Mutating a helical minibinder against a MarR family regulator

The target, a DNA-binding MarR family transcriptional regulator from Actinomycetes: MSPATSSSPSPRIELPSPLEHRWQALRLFEARVRERLEVALEPHDLTYSEYAALAALHYSDDGGHLRQQFLAESIPINQSSLSRMVDRLERNGLTERYHCADDRRGVYTQITEQGRAKVAEARESYLAALREALAEEPDDGVRAGIVALLNG

The starting binder, 64 residues long: PMSDEEFLKAIDERFSRAVKKLLKFLDENGDKGNPKAVWLGAVEFQVELHDLIERFERYIRESQ

This is the structural model for those sequences.
């Protein structure tokens, strides 16, 4: 059991309700943005994390490859999921991996032409969904609550 | 030590700045813009949003 975490945050109502509402609002917003991106990428057979990895490679200054450690740092995803994602990208022919002789510890991931085509195919769907998620009025309570707390 | 109001204001300012920056990139760079710049802006936004949520969690955990 989490040692005192739930019971710690549950000491008498010391935390103000507006703080908890604002925190929940940001979490709900993040989840909604991610969900919209996942939905928009599904017809392209990509998850958000897969698109993010391919885009990071596609737009890299090093000709479409990155050391896997840097790839993990460049994408806002769970590190434990990275290996499975890279494996799937490889199985689908979208990336390849190799070792560089100049980097004794480095495993590199290189985007393929098929991977670049996939980024180009999905790019408009991704950007449209992101724009809509950011430009939408927040679901009623979330953004409005944040604004009200700041003005209250 | 930061008050709750000061903390919320700081969070909102960072959040608003991040959203505005990305929306500006998307508006100026839609179909015809620099796709690398738009992508980097989207990554910056996602990283910033994650950081804001973590800062909130720490603040709530540490405040009385």
């Amino acid at each position: 059991m989490s040692p005192a975490t739930s019971s710690s945050p549950s000491p008498r109502i010391e935390l103000p309700s507006p703080l908890e509402h604002r925190w929940q609002a940001l979490r709900l917003f993040e989840a909604r943005v991610r969900e919209r991106l996942e939905v928009a990428l599904e017809p392209h057979d990509l998850t958000y994390s897969e698109y993010a990895a391919l885009a990071a490679l596609h737009y890299s200054d090093d000709g479409g490859h990155l050391r896997q450690q840097f790839l993990a740092e460049s994408i806002p995803i769970n590190q434990s999921s990275l290996s499975r994602m890279v494996d799937r990208l490889e199985r689908n022919g979208l990336t390849e991996r190799y070792h560089c002789a100049d980097d004794r510890r480095g495993v590199y991931t290189q985007i393929t032409e098929q991977g670049r085509a996939k980024v180009a195919e999905a790019r408009e769907s991704y950007l449209a969904a992101l724009r809509e998620a950011l430009a939408e009025e927040p679901d009623d309570g979330v953004r409005a609550g944040i604004v009200a707390l700041l003005n209250g | 030590p930061m008050s709750d109001e000061e903390f919320l204001k700081a969070i909102d300012e960072r959040f608003s700045r991040a959203v505005k920056k990305l929306l500006k990139f998307l508006d100026e760079n839609g179909d015809k813009g620099n796709p690398k710049a738009v992508w980097l802006g989207a990554v910056e936004f996602q990283v910033e949003l994650h950081d804001l949520i973590e800062r909130f969690e720490r603040y709530i955990r540490e405040s009385q």

The site was mostly helical. It included a target patch around Leu19, Arg22 and Trp23, a hydrophobic stretch with Phe29, Leu130 and Leu134, and a region around Tyr59, with Arg123 and Arg131 offering positive charge. The binder lay against it with two helices joined by a loop. All structures and binding outcomes here were predicted, and none was measured.

1. D12N was predicted to boost binding and became the baseline. In the binder's first helix, Asp12 had grazed the target's Arg22, Ile146 and Leu150, whereas Asn12 grazed only Arg22. Binder Gln46 also gained a hydrogen bond to target Tyr48. Removing a charge near hydrophobic residues may have helped, though such faint contacts explain little.

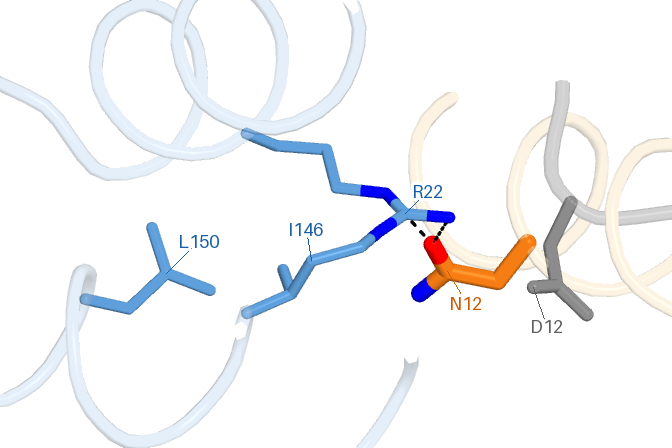
D12N near Arg22, Ile146 and Leu150, with the old side chain in gray, the new one in orange and target residues in blue. Only one of the repeated predictions is pictured each time, with dashes for its possible hydrogen bonds; the text counts only contacts that most of the models share.

2. With S16A and D31N, the mutant ranked far lower. Ala16, in the first helix, brushed the target's Gly145 and Leu149, where serine had made no lasting contact. In the loop, Asn31 lost the aspartate's light touch on target Arg131. The binder shifted and lost backbone hydrogen bonds to target Arg123 and Trp23, which may have mattered more than either local change.

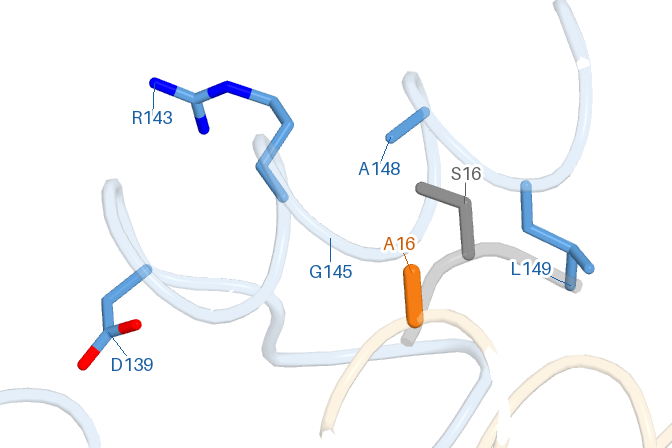
S16A near the target's Gly145 and Leu149.

3. K20P with F56D made binding much less likely, by the model, and no reliable complex emerged. Binder Lys20 had sat near the like charge of target Arg143, but relieving that with proline risked breaking the first helix. In the second helix, Asp56 put a charge where phenylalanine had covered the target's Leu19, Arg22 and Trp23. Either could have been responsible.

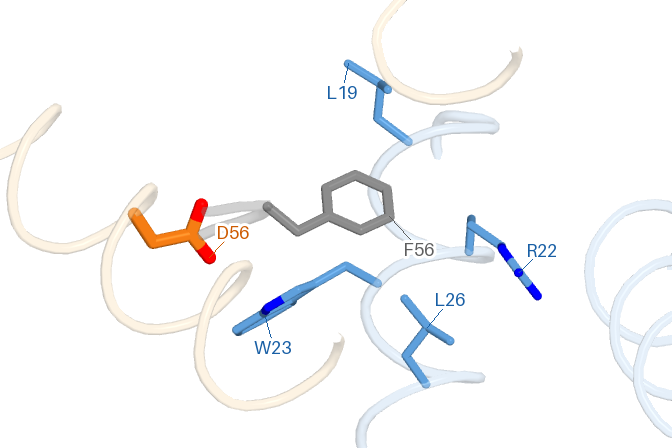
F56D laid onto the earlier pose, beside the target's Leu19, Arg22, Trp23 and Leu26.

4. The combination L26D, G30D, P35Y and F56Y was predicted to diminish binding sharply. Binder Leu26 had rested on target Arg131, the backbone of loop residue Gly30 had bonded to target Arg123, and Pro35 had met target Tyr59 and Arg123. Tyr56 added a hydroxyl to the ring facing target Trp23. Aspartates near arginines might look attractive, but these replaced a hydrophobic contact and a flexible glycine. The model could not place the mutant convincingly, leaving the cause unresolved.

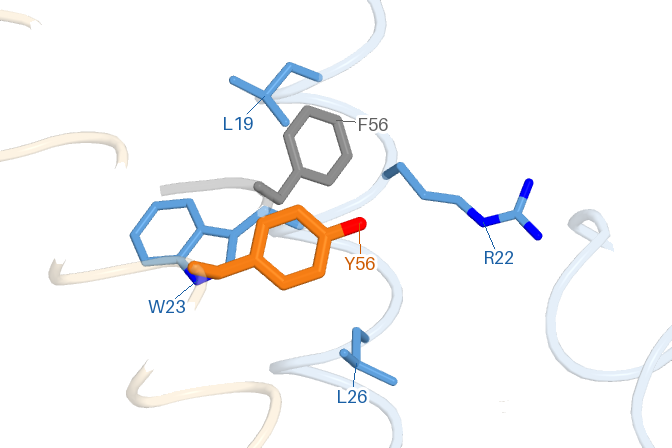
F56Y with the target's Leu19, Arg22, Trp23 and Leu26.

5. W39Y made the modelled interface deteriorate badly. In the second helix, Trp39 had spanned the target's Tyr51, Ala52, Ala55, Tyr59 and Tyr126. The smaller tyrosine reached Ala55, Ala56 and Tyr59 and hydrogen-bonded to the Ala56 backbone. In this setting, that apparently did not repay the lost aromatic coverage, and binder Gly30 also lost its bond to target Arg123.

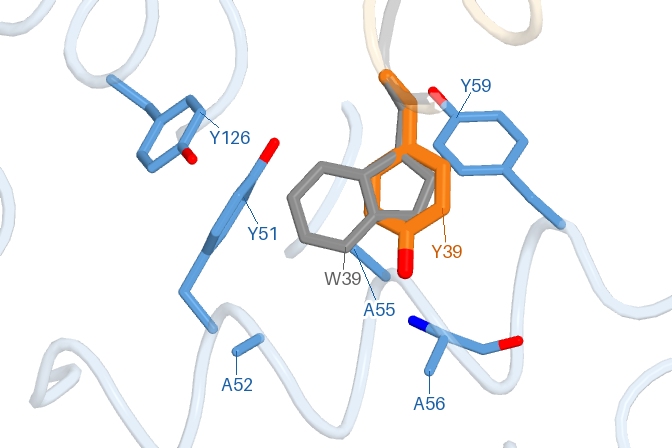
W39Y among the target's Tyr51, Ala55, Ala56, Tyr59 and Tyr126.

6. The D4E mutant ranked lower. Near the binder's N-terminus, the longer glutamate lay against target Leu19, which aspartate had only skimmed. Elsewhere, binder Gln46 stopped packing against target Tyr48, and binder Ile53 lost its backbone bond to target Trp23. The local gain does not explain the drop.

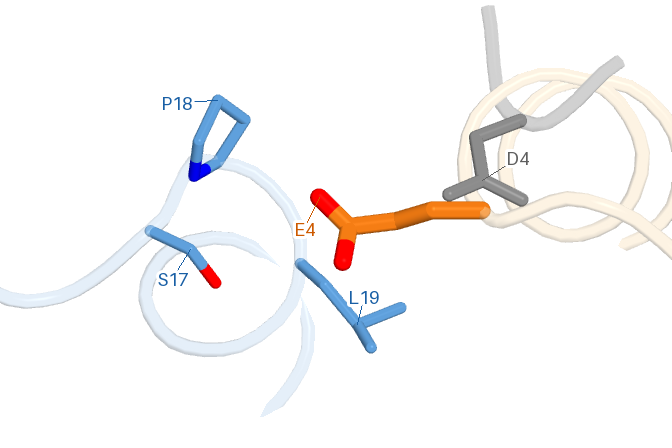
D4E beside the target's Ser17, Pro18 and Leu19.

7. W39Y together with Q46F was predicted to bind more tightly, and both mutations entered the baseline. Tyr39 again met the target's Ala55, Ala56 and Tyr59. Further along the second helix, Phe46 exchanged glutamine's hydrogen bond to target Tyr48 for contact with target Val33, Leu37 and Leu130. Since W39Y alone had fared badly on the same baseline, Q46F made the difference, probably by filling that hydrophobic pocket. Whether Tyr39 was preferable to tryptophan alongside Phe46 went untested.

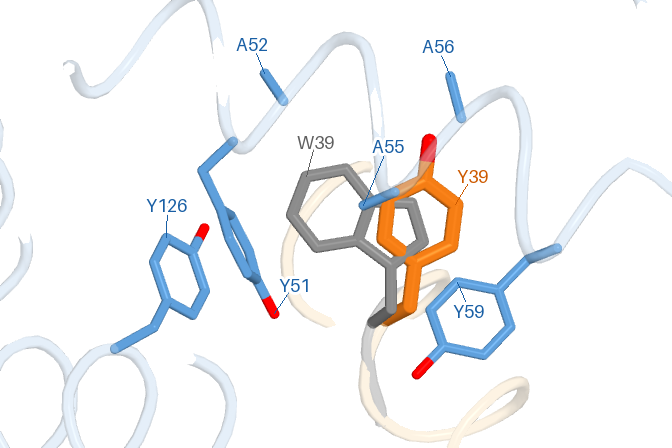
W39Y with the target's Ala55, Ala56, Tyr59 and Tyr126.

8. With D4E, F15L, P35E and F56T, the modelled interface improved, and all four were carried forward. Glu4 stayed on target Leu19, and Leu15 kept target Phe29 while releasing target Leu26. Glu35 preserved proline's contacts with target Tyr59 and Arg123 and added a hydrogen bond to Tyr59. Thr56 retained only target Trp23 from the phenylalanine's broad patch, while binder Phe7 and Leu8 gained target Leu19 and Pro18, respectively. Smaller side chains may have let the helices settle differently, but no single mutation can take the credit.

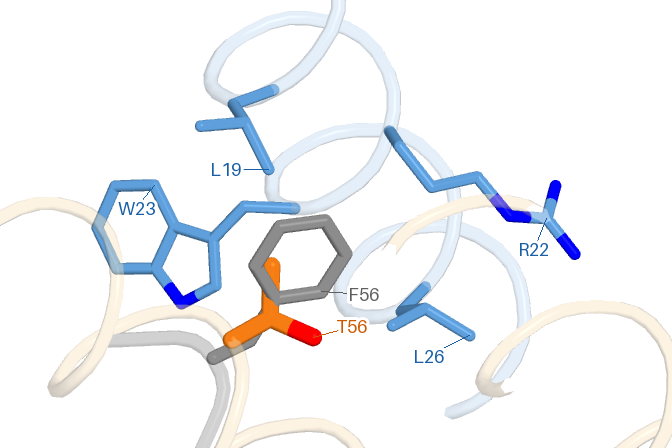
F56T facing the target's Leu19, Arg22, Trp23 and Leu26.

9. N12M plus T56D ranked far lower, with no dependable binding arrangement. Binder Asn12 had by then formed a hydrogen bond to target Arg22, which methionine was poorly suited to replace. Asp56 set a carboxylate where threonine had touched target Trp23. Both mutants containing Asp56 had fared badly, suggesting that this patch disfavored the charge, although it was never tested alone.

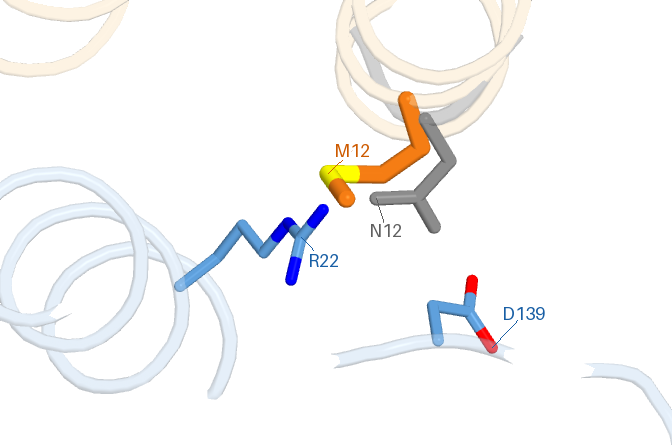
N12M laid onto the earlier pose, near the target's Arg22 and Asp139.

10. F7V left predicted binding essentially unchanged and was not kept. Valine touched target Leu19 just as phenylalanine had, so a modest hydrophobic side chain seemed sufficient near this end of the first helix.

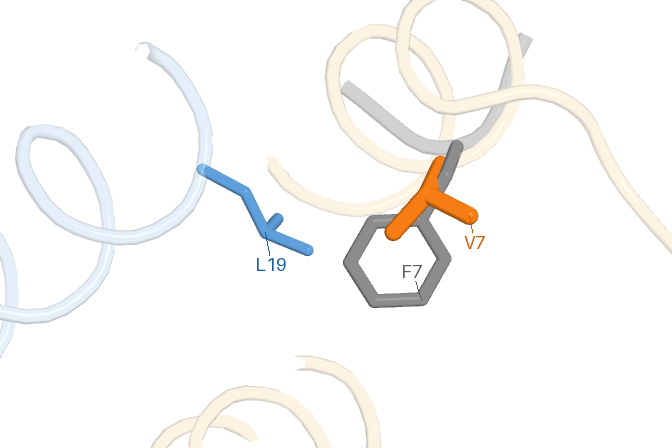
F7V beside the target's Leu19.

11. The A10Y mutant ranked about level with the baseline, which stayed in place. Neither alanine nor tyrosine at this first-helix position made steady contact with the target, so the added ring presumably had nothing to engage.

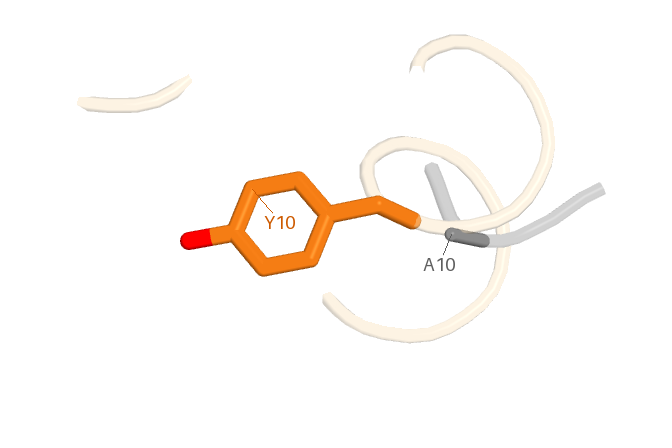
A10Y, with no target residue close enough to be drawn.

12. A18I, L23Q, E35P and S63N together made little difference to predicted binding and were not adopted. Binder positions 18 and 63 stayed clear of the target. Gln23 gave up leucine's contact with target Arg131 but kept target Leu134 and bonded to its backbone. Pro35 lost the hydrogen bond to target Tyr59 while still lying against Tyr59 and Arg123. That bond therefore looked dispensable, unless another change compensated.

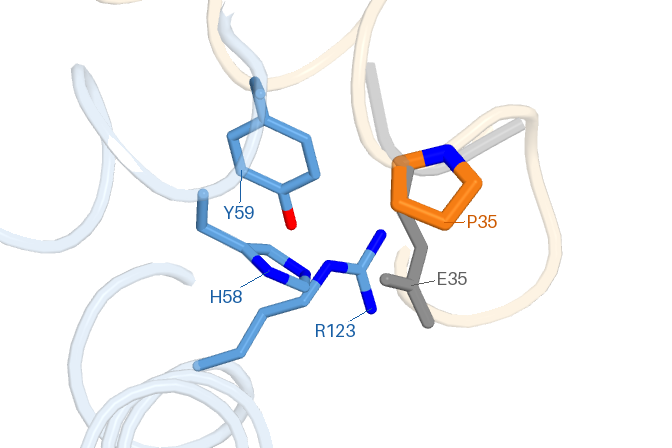
E35P near the target's His58, Tyr59 and Arg123.

13. L23Q alone was about as likely to bind as the baseline, by the model, so Leu23 stayed. Glutamine again lost target Arg131 while touching target Leu134 and bonding to its backbone. The polar interaction appeared to be a fair exchange for the lost packing.

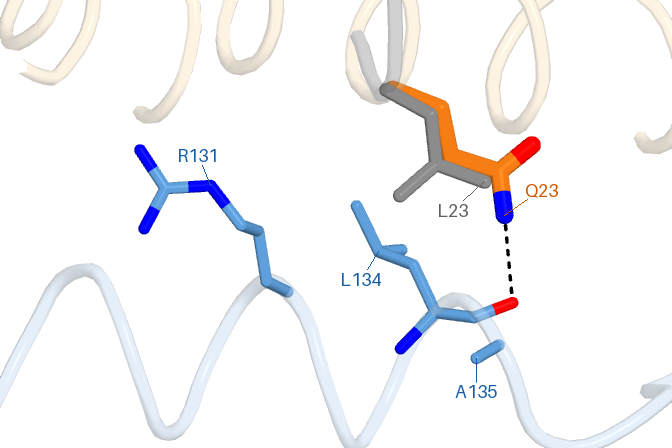
L23Q beside the target's Arg131, Leu134 and Ala135.

14. L26I with F45V was predicted to bind more weakly. Binder Leu26 had lain along target Arg131 with a backbone hydrogen bond, whereas isoleucine only brushed it. In the second helix, Val45 lost phenylalanine's contact with target Phe29 and scarcely reached target Leu134. Binder Leu15 also came away from Phe29. Thinner packing at either mutated position could account for the decline.

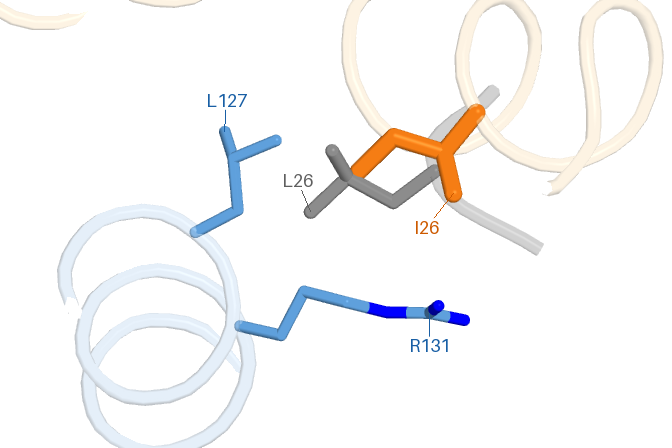
L26I near the target's Leu127 and Arg131.

15. L23I, L26Q, L49S and I60W made the mutant far less likely to bind, by the model, which found no trustworthy placement. Binder Leu23 and Leu26 had both rested on target Arg131, Leu49 on target Phe29 and Glu30, and Ile60 on target Leu19, Glu20 and Trp23. Gln26 and Ser49 made hydrophobic contact positions polar, Ile23 altered the branching, and Trp60 may have crowded its patch. Their effects could not be separated.

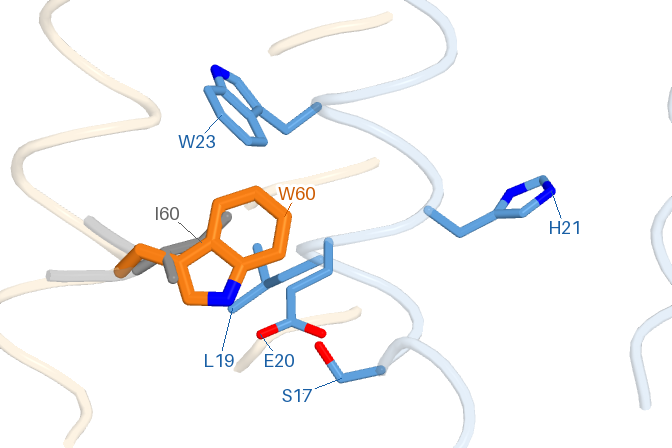
I60W laid onto the earlier pose, near the target's Leu19, Glu20 and Trp23.

16. L8A, L23P, L26I and K36S caused a large deterioration in the modelled interface. Ala8 only grazed target Leu19, where leucine had covered Pro18, Leu19 and Arg22. Pro23 kept target Leu134 but lost Arg131 and may have strained the helix. Ile26 touched target Arg131 without the backbone bond. Ser36 still met target Tyr59 but lacked lysine's bond to its backbone and the salt bridge to target Asp61. These losses probably added up.

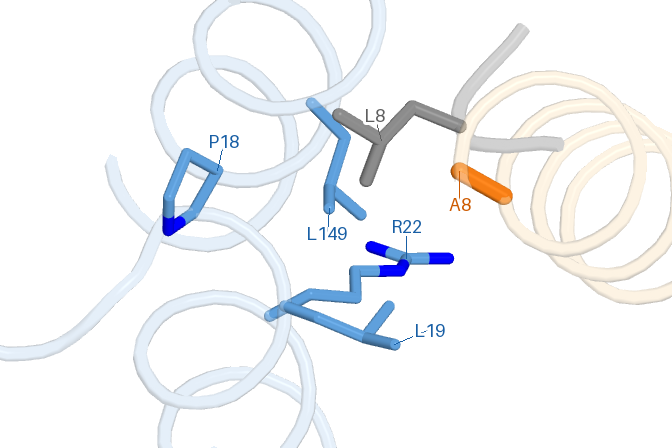
L8A near the target's Pro18, Leu19 and Arg22.

The best design was mutant 8, which carried D4E, D12N, F15L, P35E, W39Y, Q46F and F56T. It ranked far higher than the start and had a confidently predicted interface.

Its sequence: PMSEEEFLKAINERLSRAVKKLLKFLDENGDKGNEKAVYLGAVEFFVELHDLIERTERYIRESQ

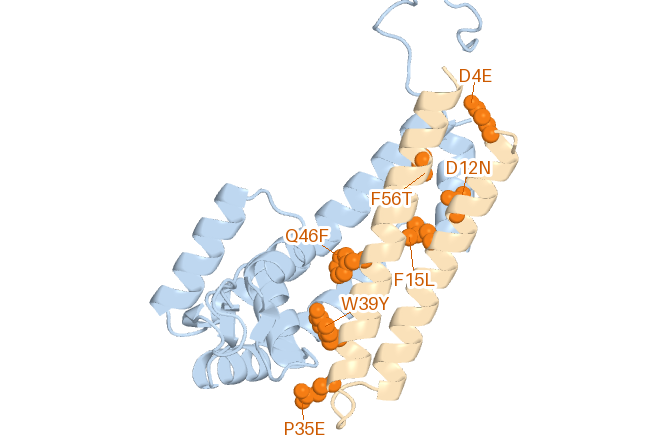
The final complex, with the target in pale blue, the binder in pale orange and side chains that differ from the start as orange spheres.

For this target, the predictions favored broad hydrophobic coverage with polar contacts around it. The clearest gains were binder Phe46, reaching target Val33, Leu37 and Leu130, and a neutral Asn12 near target Arg22. Binder Phe45 and Leu49 covered target Phe29, Leu8 and Ile60 covered target Leu19, and Leu26 lay along target Arg131. Large aliphatic or aromatic side chains looked preferable at those positions, though the evidence came from combined mutations. Binder Lys36 and Asp27 supplied salt bridges to target Asp61 and Arg131. Position 39 held an aromatic ring against target Tyr59, with tyrosine favored only in the company of Phe46.

The predictions allowed valine at binder position 7, tyrosine at 10 and glutamine at 23, and, in combination, threonine at 56 and either proline or glutamate at 35. With the same caution about combined mutations, they argued against aspartate at 56, prolines within the first helix, disturbing the loop around Gly30, and shrinking the side chains at 8, 36, 45 and 49.